# A nanobody against the sigma factor RpoD

A phenylalanine on one of RpoD's helices offers a binder a broad, nonpolar landing place, with leucines and a methionine nearby and charged side chains around the edges. RpoD is a bacterial sigma factor that helps RNA polymerase recognize promoters, and here it was the target for a 121-residue nanobody. No binding was measured for this article, so every structure and every effect is a prediction.

The target segment: MIENPVDYTTRIVLREQLDEVLDTLTDREENVLRLRFGLDDGKMRTLEDVGKVFNVTRERIRQIEAKALRKLRQPSRSKPLRDFIED

The starting nanobody: QVQLVETGGGSVQAGDSLTLSCAASERISSFEFLGWYRQVPGKEREPVAALIKFFGTINYADSVEGRFTISRDNAKNTMYLRMSSLKPEDTAVYYCAASLVLRSLDDLDYWGQGTQVTVSS

Predicted starting complex, target first:
Amino acid sequence: MIENPVDYTTRIVLREQLDEVLDTLTDREENVLRLRFGLDDGKMRTLEDVGKVFNVTRERIRQIEAKALRKLRQPSRSKPLRDFIED
Amino acid sequence: QVQLVETGGGSVQAGDSLTLSCAASERISSFEFLGWYRQVPGKEREPVAALIKFFGTINYADSVEGRFTISRDNAKNTMYLRMSSLKPEDTAVYYCAASLVLRSLDDLDYWGQGTQVTVSS
């Protein structure tokens, strides 16, 4: 499927802002979110699958994911994303 | 209180296509997460497809990539899952799910009651 030029440009800007915000997390937190939500390859993965990649339990991945998402919601961290997700 | 209602489930043969719909009682354009999950009895509910406004992405489980397409129609306040090239392994109860605020991929605020999809060989 070929994206139109406007959609393509919007996605490039959003990815750059997402990468910047993710850099505020620890490497483990960032990598867990990237695999769990398929941020790089579009493939969502189960907690168990991600746990296998990091050699930890699925519950540990759940905790890391929850903590990472809480961090991203802090106003100073979420500011770059607010333009693409409503107020 | 947001209500989600799934329709479109049913029995089909392998190779067929089926489209699920999820009508929402509130405007879906404001949701940080909209998605489809499925559950086979005795197993955990697993994510299938998601529109993740919080990250600006559309994402799929590896098992359905290239075969399933999630979409939405904001005017009709409805989300869709177009399933093509169906396999017996896709047999499950399918749930639509949504959160105004994304806190966890597996603990979402609103869920539909589910619709059965059965794919025979």

Residues are numbered sequentially along each chain, not by an antibody scheme. In the starting model, that phenylalanine, the target's Phe37, was touched by the binder's CDR2 and CDR3 loops. CDR1 reached the target's Arg73, and the framework lay against its Gly42, Lys43 and Met44. A script chose the mutations, and each variant was built on and compared with the best design so far, called the parent.

## The tip of CDR2

Phe54→Trp in the binder was predicted to weaken binding. In the parent, this CDR2 phenylalanine rested against the target's Leu72. The variant could not be placed with confidence, so its contacts are unknown, though the larger indole ring may have been an awkward fit.

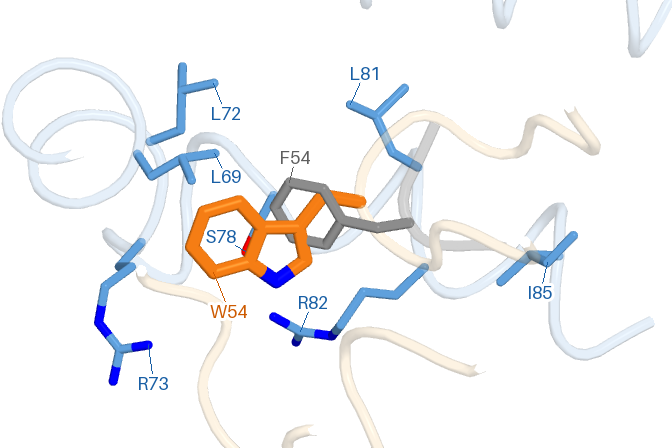
Phe54→Trp, with the old side chain in gray, the new one in orange and target residues, including Leu72, Leu81 and Ile85, in blue. Throughout, dashed lines are the polar contacts of just the one model drawn; the text goes by what most predictions agree on, which may be fewer bonds.

The binder with Phe54→Glu was expected to bind far less avidly than the parent. Again, no reliable binding geometry emerged. A carboxylate is costly to strip of water and would make a poor replacement for a ring lying against the target's Leu72.

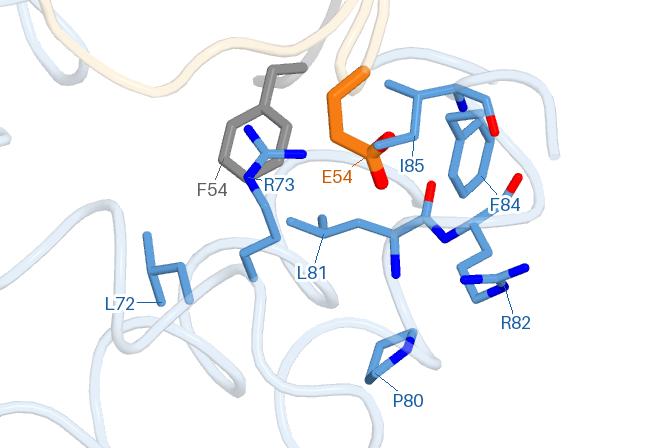
Phe54→Glu, laid onto the parent's pose, near the target's Leu72, Arg73 and Leu81.

Glu32→Trp/Phe54→Lys/Asn59→Leu likely gave a much poorer binder. In the parent, Glu32 of CDR1 formed a salt bridge with the target's Arg73. Asn59 of CDR2 hydrogen-bonded to the backbone of the target's Phe37 and lay against Gly42 and Met44. The variant gave up the side chains behind both polar bonds and put a charge at position 54. Its placement was uncertain, and the loss cannot be assigned to one mutation.

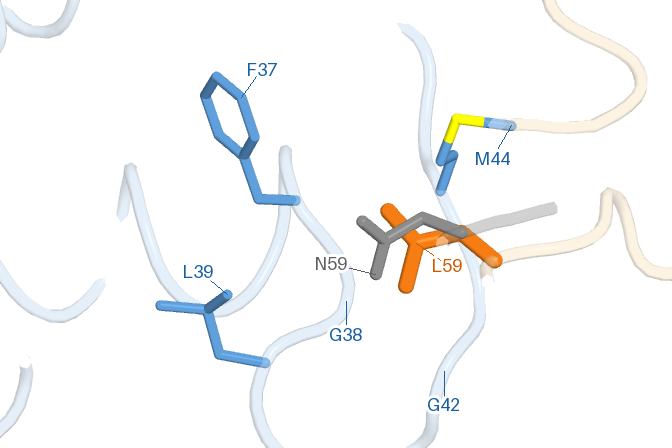
Asn59→Leu beside the target's Phe37, Gly42 and Met44.

## CDR3 and the surface around Phe37

Ser29→Tyr/Lys53→Leu/Leu105→Phe likely made the binder tighter, and this variant became the parent. Position 29 in CDR1 had no steady contact before or after, while position 53 in CDR2 lost its contact with the target's Ile85. In CDR3, Leu105 had packed against the target's Arg36 and Phe37, with a backbone hydrogen bond to the target's Glu65. Phe105 dropped that bond but extended the packing to Met44.

Elsewhere, the binder's Phe55 lost touch with the target's Leu69, and framework contacts with Lys43 and Met44 thinned. The wider reach of the new ring is a plausible source of the gain, but this variant alone could not separate the three mutations.

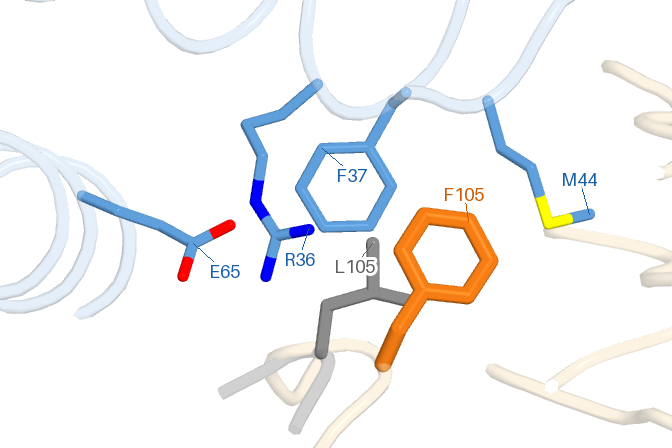
Leu105→Phe among the target's Arg36, Phe37, Met44 and Glu65.

Arg103→Leu in CDR3 weakened predicted binding. The arginine had sat close to the target's Arg73, a pairing of like charges that looks unfavorable. Yet the leucine only grazed the target's Glu65, Leu69 and Arg73, and the binder shifted position. The contacts do not readily explain the loss.

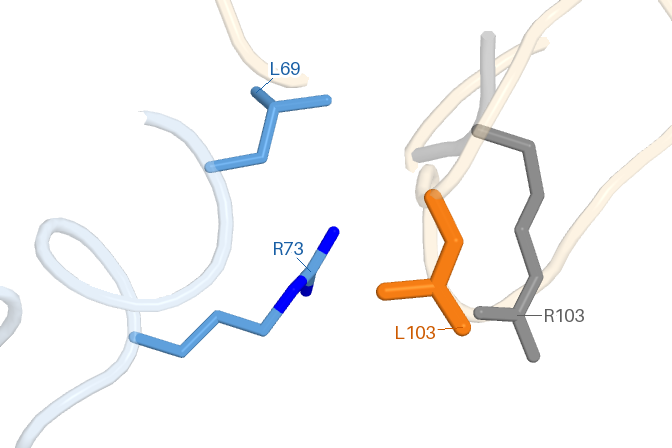
Arg103→Leu near the target's Leu69 and Arg73.

With Phe55→Leu, the binder was expected to hold the target far less avidly. This CDR2 ring had nestled among the target's Leu18, Phe37, Leu39 and Leu72, and without it the model found no convincing arrangement. Leucine is also hydrophobic, but is probably too small and the wrong shape to span that pocket.

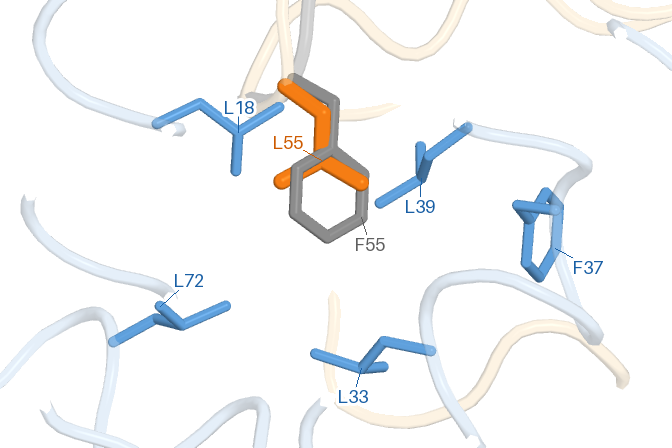
Phe55→Leu amid the target's Leu18, Phe37, Leu39 and Leu72.

Ser104→Ile in CDR3 likely produced a poorer binder. The serine had hydrogen-bonded to the target's Arg36 and Glu65, whereas the isoleucine merely brushed Arg36. The binder's Ile52 picked up a contact with the target's Met44, but its Asp106 lost a salt bridge to Arg36. The small hydroxyl seems to have supported a polar network that a branched hydrocarbon could not join.

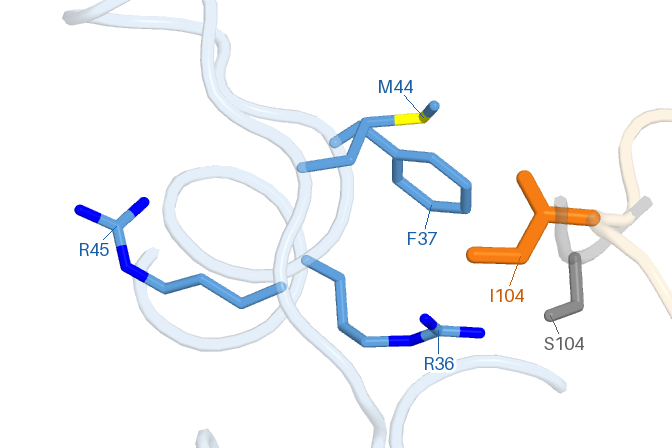
Ser104→Ile, with the parent laid onto the new pose, near the target's Arg36, Phe37 and Met44.

## CDR1 and CDR3 among the target's arginines

Glu32→Asp likely tightened binding, and it was carried forward into the new parent. Glu32 had by this point no steady partner, while the shorter aspartate formed a salt bridge with the target's Arg82. The backbones of the binder's Tyr29, Phe31 and Leu53 also gained hydrogen bonds to Arg82. Since the charge was unchanged, the benefit probably came from geometry, with a carboxylate held closer to the loop letting CDR1 gather around the arginine.

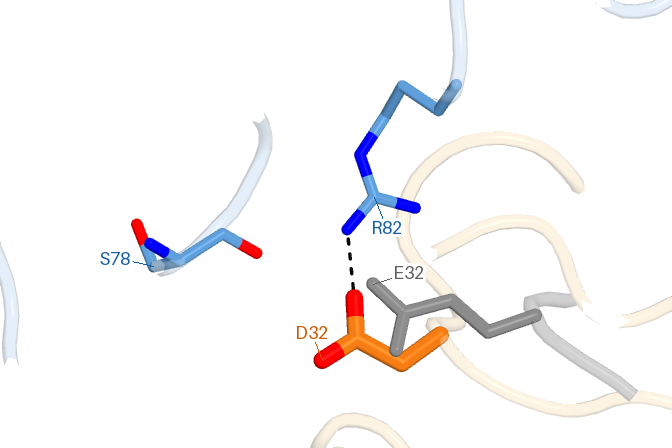
Glu32→Asp with the target's Ser78 and Arg82.

Ser30→Glu/Arg103→Trp/Ser104→Gln was predicted to weaken binding greatly. Ser30 in CDR1 had skimmed the target's Arg82, and the glutamate found no lasting partner. Trp103 packed against the target's Leu69, but Gln104 made neither of the serine's hydrogen bonds to Arg36 and Glu65.

The binder shifted, gaining some packing on the target's Met44 and Arg73. Its Asp32 switched from Arg82 to Arg73, and Tyr29 and Phe31 let go of Arg82 as well. Disrupting polar bonds in both loops may explain the drop, though no one mutation can be blamed.

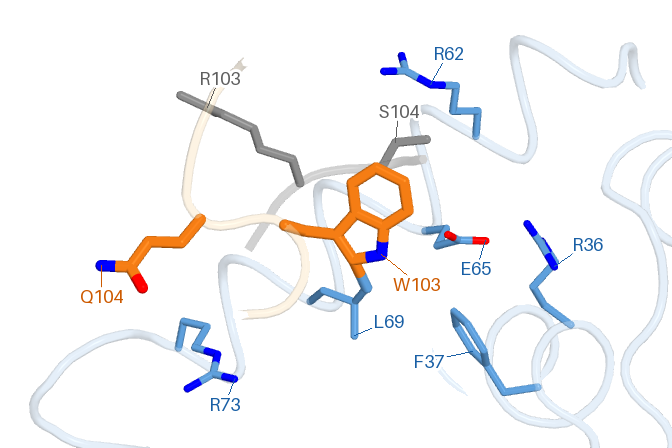
Arg103→Trp/Ser104→Gln near the target's Arg36, Glu65, Leu69 and Arg73.

The binder with Phe105→Leu, a return to the starting residue, was expected to bind far less avidly than the parent. Leucine kept the packing on the target's Arg36 and Phe37 and recovered the backbone bond to Glu65, but no longer reached Met44. Among other rearrangements, the binder's Ala50 and Phe55 gained packing, Tyr29 lost its bond to the target's Arg82, and Phe54 left the target's Val21. This single reversal supported the idea that the ring at 105 mattered in the earlier triple mutation.

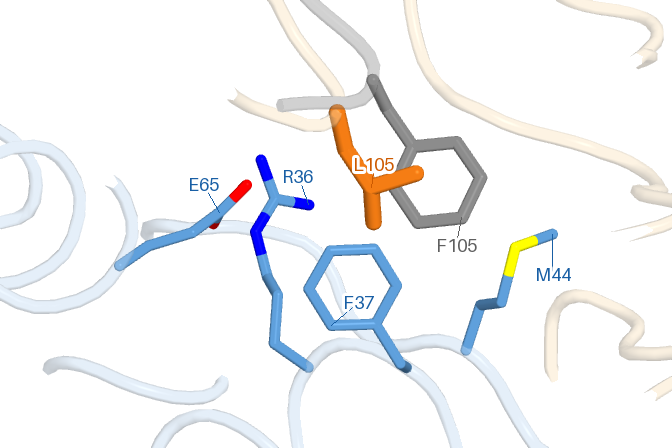
Phe105→Leu among the target's Arg36, Phe37, Met44 and Glu65.

Val101→Ile in CDR3 was likely on par with the parent, which was kept. Both side chains leaned against the target's Arg73. The extra carbon apparently found nothing new to cover and nothing to collide with.

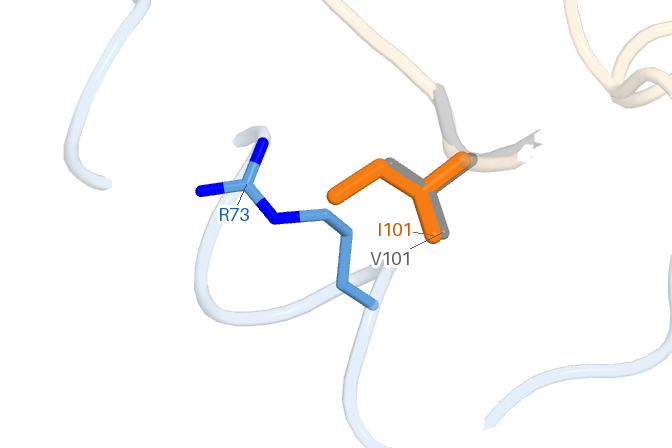
Val101→Ile beside the target's Arg73.

## Nonpolar and polar contacts across the loops

Leu53→Val in CDR2 likely made the binder looser. In this parent, Leu53 packed against the target's Ile85 and shared a backbone hydrogen bond with Arg82, and valine maintained neither. The binder's Phe54 also lost the target's Val21, and framework Arg72 lost a salt bridge with the target's Asp87. Valine is shorter and branches next to the backbone, which may have both limited its reach and disturbed the loop.

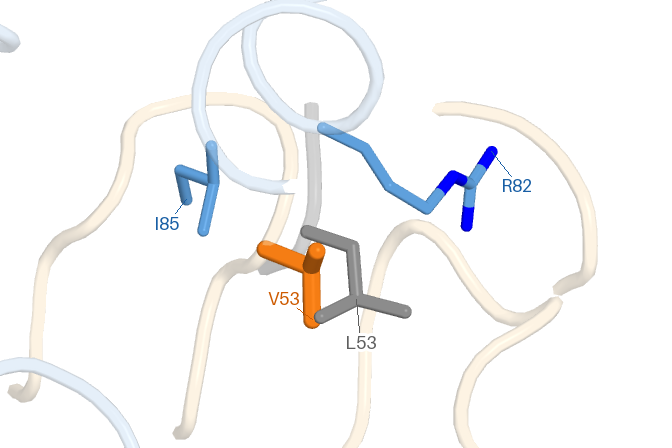
Leu53→Val near the target's Arg82 and Ile85.

Phe55→Met sharply weakened predicted binding. Methionine is long and nonpolar, but with it replacing the ring between the target's Leu18, Phe37, Leu39 and Leu72, no trustworthy complex was modelled. Together with the leucine result, this suggested that the pocket favors a broad, rigid ring over hydrophobicity alone.

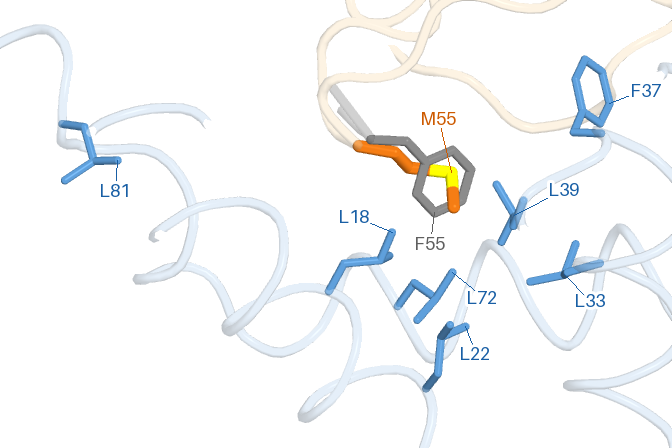
Phe55→Met amid the target's Leu18, Phe37, Leu39 and Leu72.

With Asp106→Phe, the binder was expected to bind much less avidly. This CDR3 aspartate had formed a salt bridge with the target's Arg36, and the variant's position on the target was left in doubt. An aromatic ring can stack on an arginine, but here it was apparently no substitute for an opposite charge.

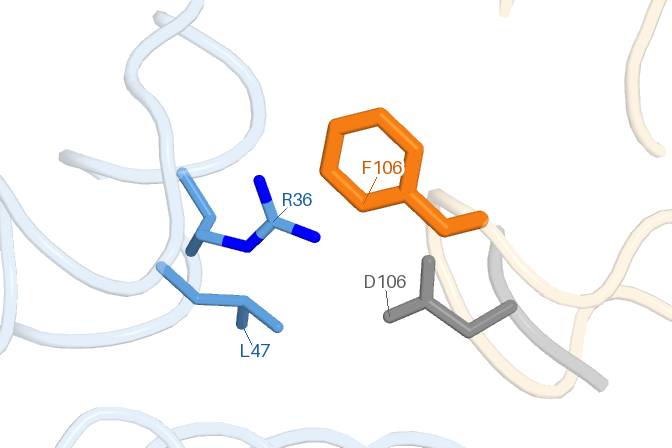
Asp106→Phe near the target's Arg36 and Leu47.

Tyr29→Trp in CDR1 likely matched the parent and was not adopted. Tyr29 had bonded to the target's Arg82 through its backbone. Tryptophan only grazed that residue, and the binder's Phe31 lost its bond to it too. The contacts leave the tie unexplained, although those backbone bonds may individually have been worth little.

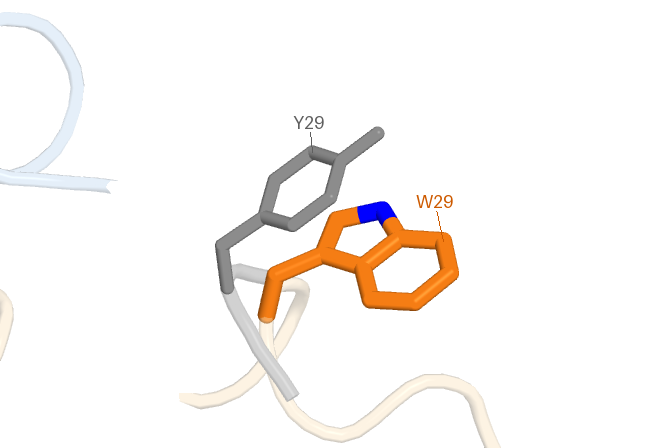
Tyr29→Trp, with no target residue close enough to be drawn.

## CDR2 along the target's leucines

Phe54→Ala likely made the binder far looser. The ring now lay against the target's Val21, Leu72, Ser78 and Pro80, whereas alanine made only glancing contact with Ser78 and Leu81. The binder's Leu102 also traded the target's Leu72 for Phe37. A methyl group probably left most of this patch uncovered.

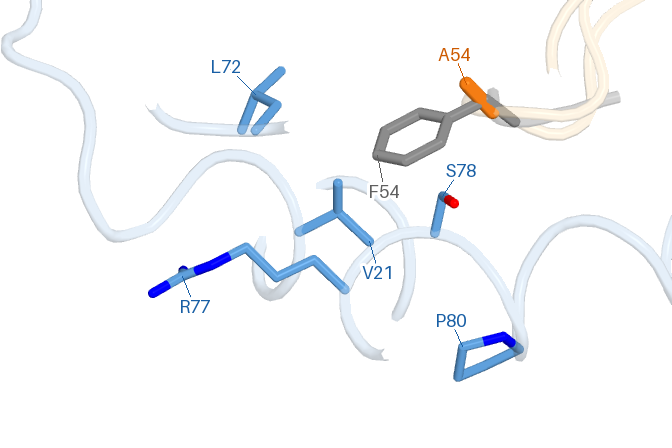
Phe54→Ala near the target's Val21, Leu72, Ser78 and Pro80.

Phe54→Lys, this time on its own, greatly weakened predicted binding. The lysine packed against the target's Leu72 and hydrogen-bonded to its backbone, but gave up Val21, Ser78 and Pro80. The binder's Leu102 lost Leu72 as well, and small gains at its Ala50, Asn59 and Asp62 did not compensate. With larger, smaller and charged replacements all faring worse, the site appeared to prefer both the size and the nonpolar face of phenylalanine.

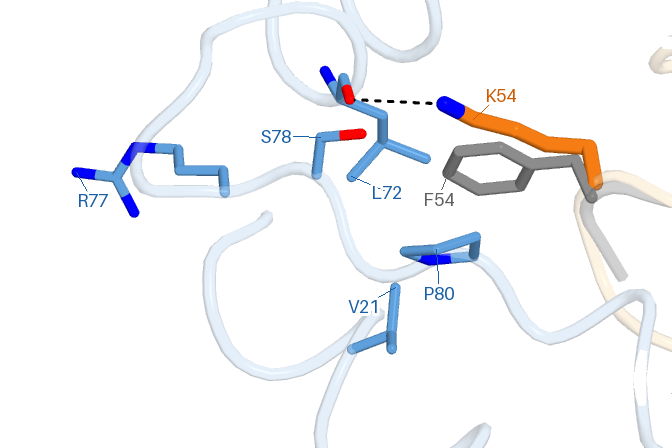
Phe54→Lys near the target's Val21, Leu72, Ser78 and Pro80.

The binder with Thr57→Val was expected to bind more avidly than the parent, and the mutation was kept. This CDR2 threonine had only skimmed the target's Phe37, Leu39 and Ile85. Valine packed against Leu39, although the binder's Asn59 lost a hydrogen bond to the backbone of the target's Gly42. The two side chains have nearly the same shape, so exchanging a hydroxyl for a methyl probably just suited the greasy surroundings.

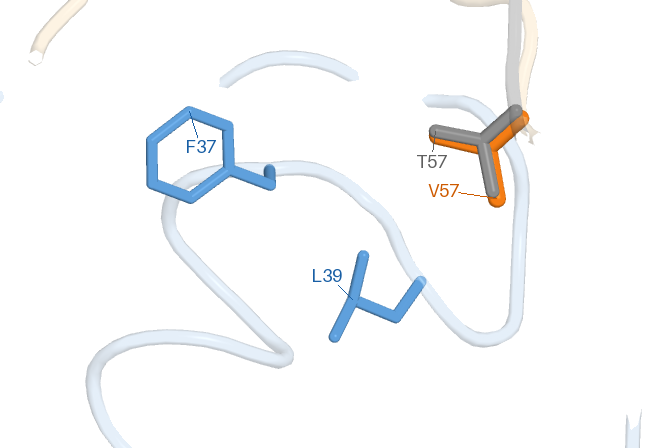
Thr57→Val beside the target's Phe37 and Leu39.

## The whole interface

The best design carried Ser29→Tyr/Glu32→Asp/Lys53→Leu/Thr57→Val/Leu105→Phe. It was predicted to bind far better than the starting nanobody, with moderate confidence in the modelled interface.

Its sequence: QVQLVETGGGSVQAGDSLTLSCAASERIYSFDFLGWYRQVPGKEREPVAALILFFGVINYADSVEGRFTISRDNAKNTMYLRMSSLKPEDTAVYYCAASLVLRSFDDLDYWGQGTQVTVSS

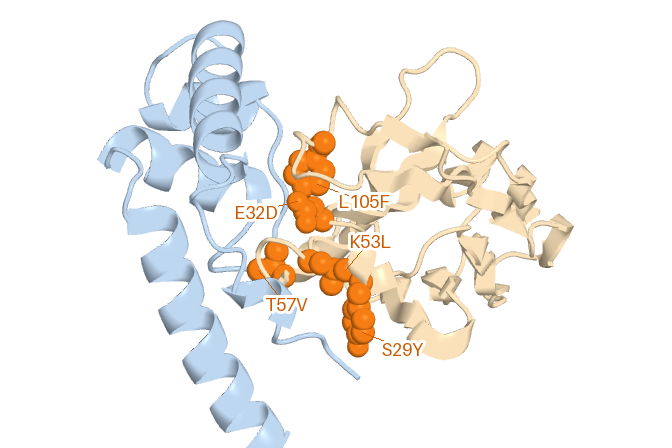
The final complex, with the target in pale blue, the binder in pale orange and the side chains that differ from the start as orange spheres.

The predictions favored a hydrophobic center built on three binder phenylalanines. Phe55 filled the pocket of the target's Leu18, Phe37, Leu39 and Leu72, Phe54 covered Val21 and Leu72, and Phe105 spanned Arg36, Phe37 and Met44. Beside them, the preferred residues were leucine at 53, against the target's Ile85, and valine at 57, against Leu39.

At the rim, the models favored short polar side chains facing the target's charges. The binder's Asp32 paired with Arg82 and, in the final model, Lys79, while Asp106 paired with Arg36 and Ser104 linked Arg36 and the target's Glu65. Binder positions 29 and 101 each tolerated a similar, slightly larger residue.

The changes to avoid, by these predictions, were replacing the central rings with aliphatic side chains, enlarging or charging position 54, shortening Leu53, and putting hydrophobic residues at 104 or 106. Even Arg103, despite its like-charged neighbor, was favored over leucine. What this surface appeared to want was well-fitted phenyl rings in the middle and compact polar partners for the arginines around them.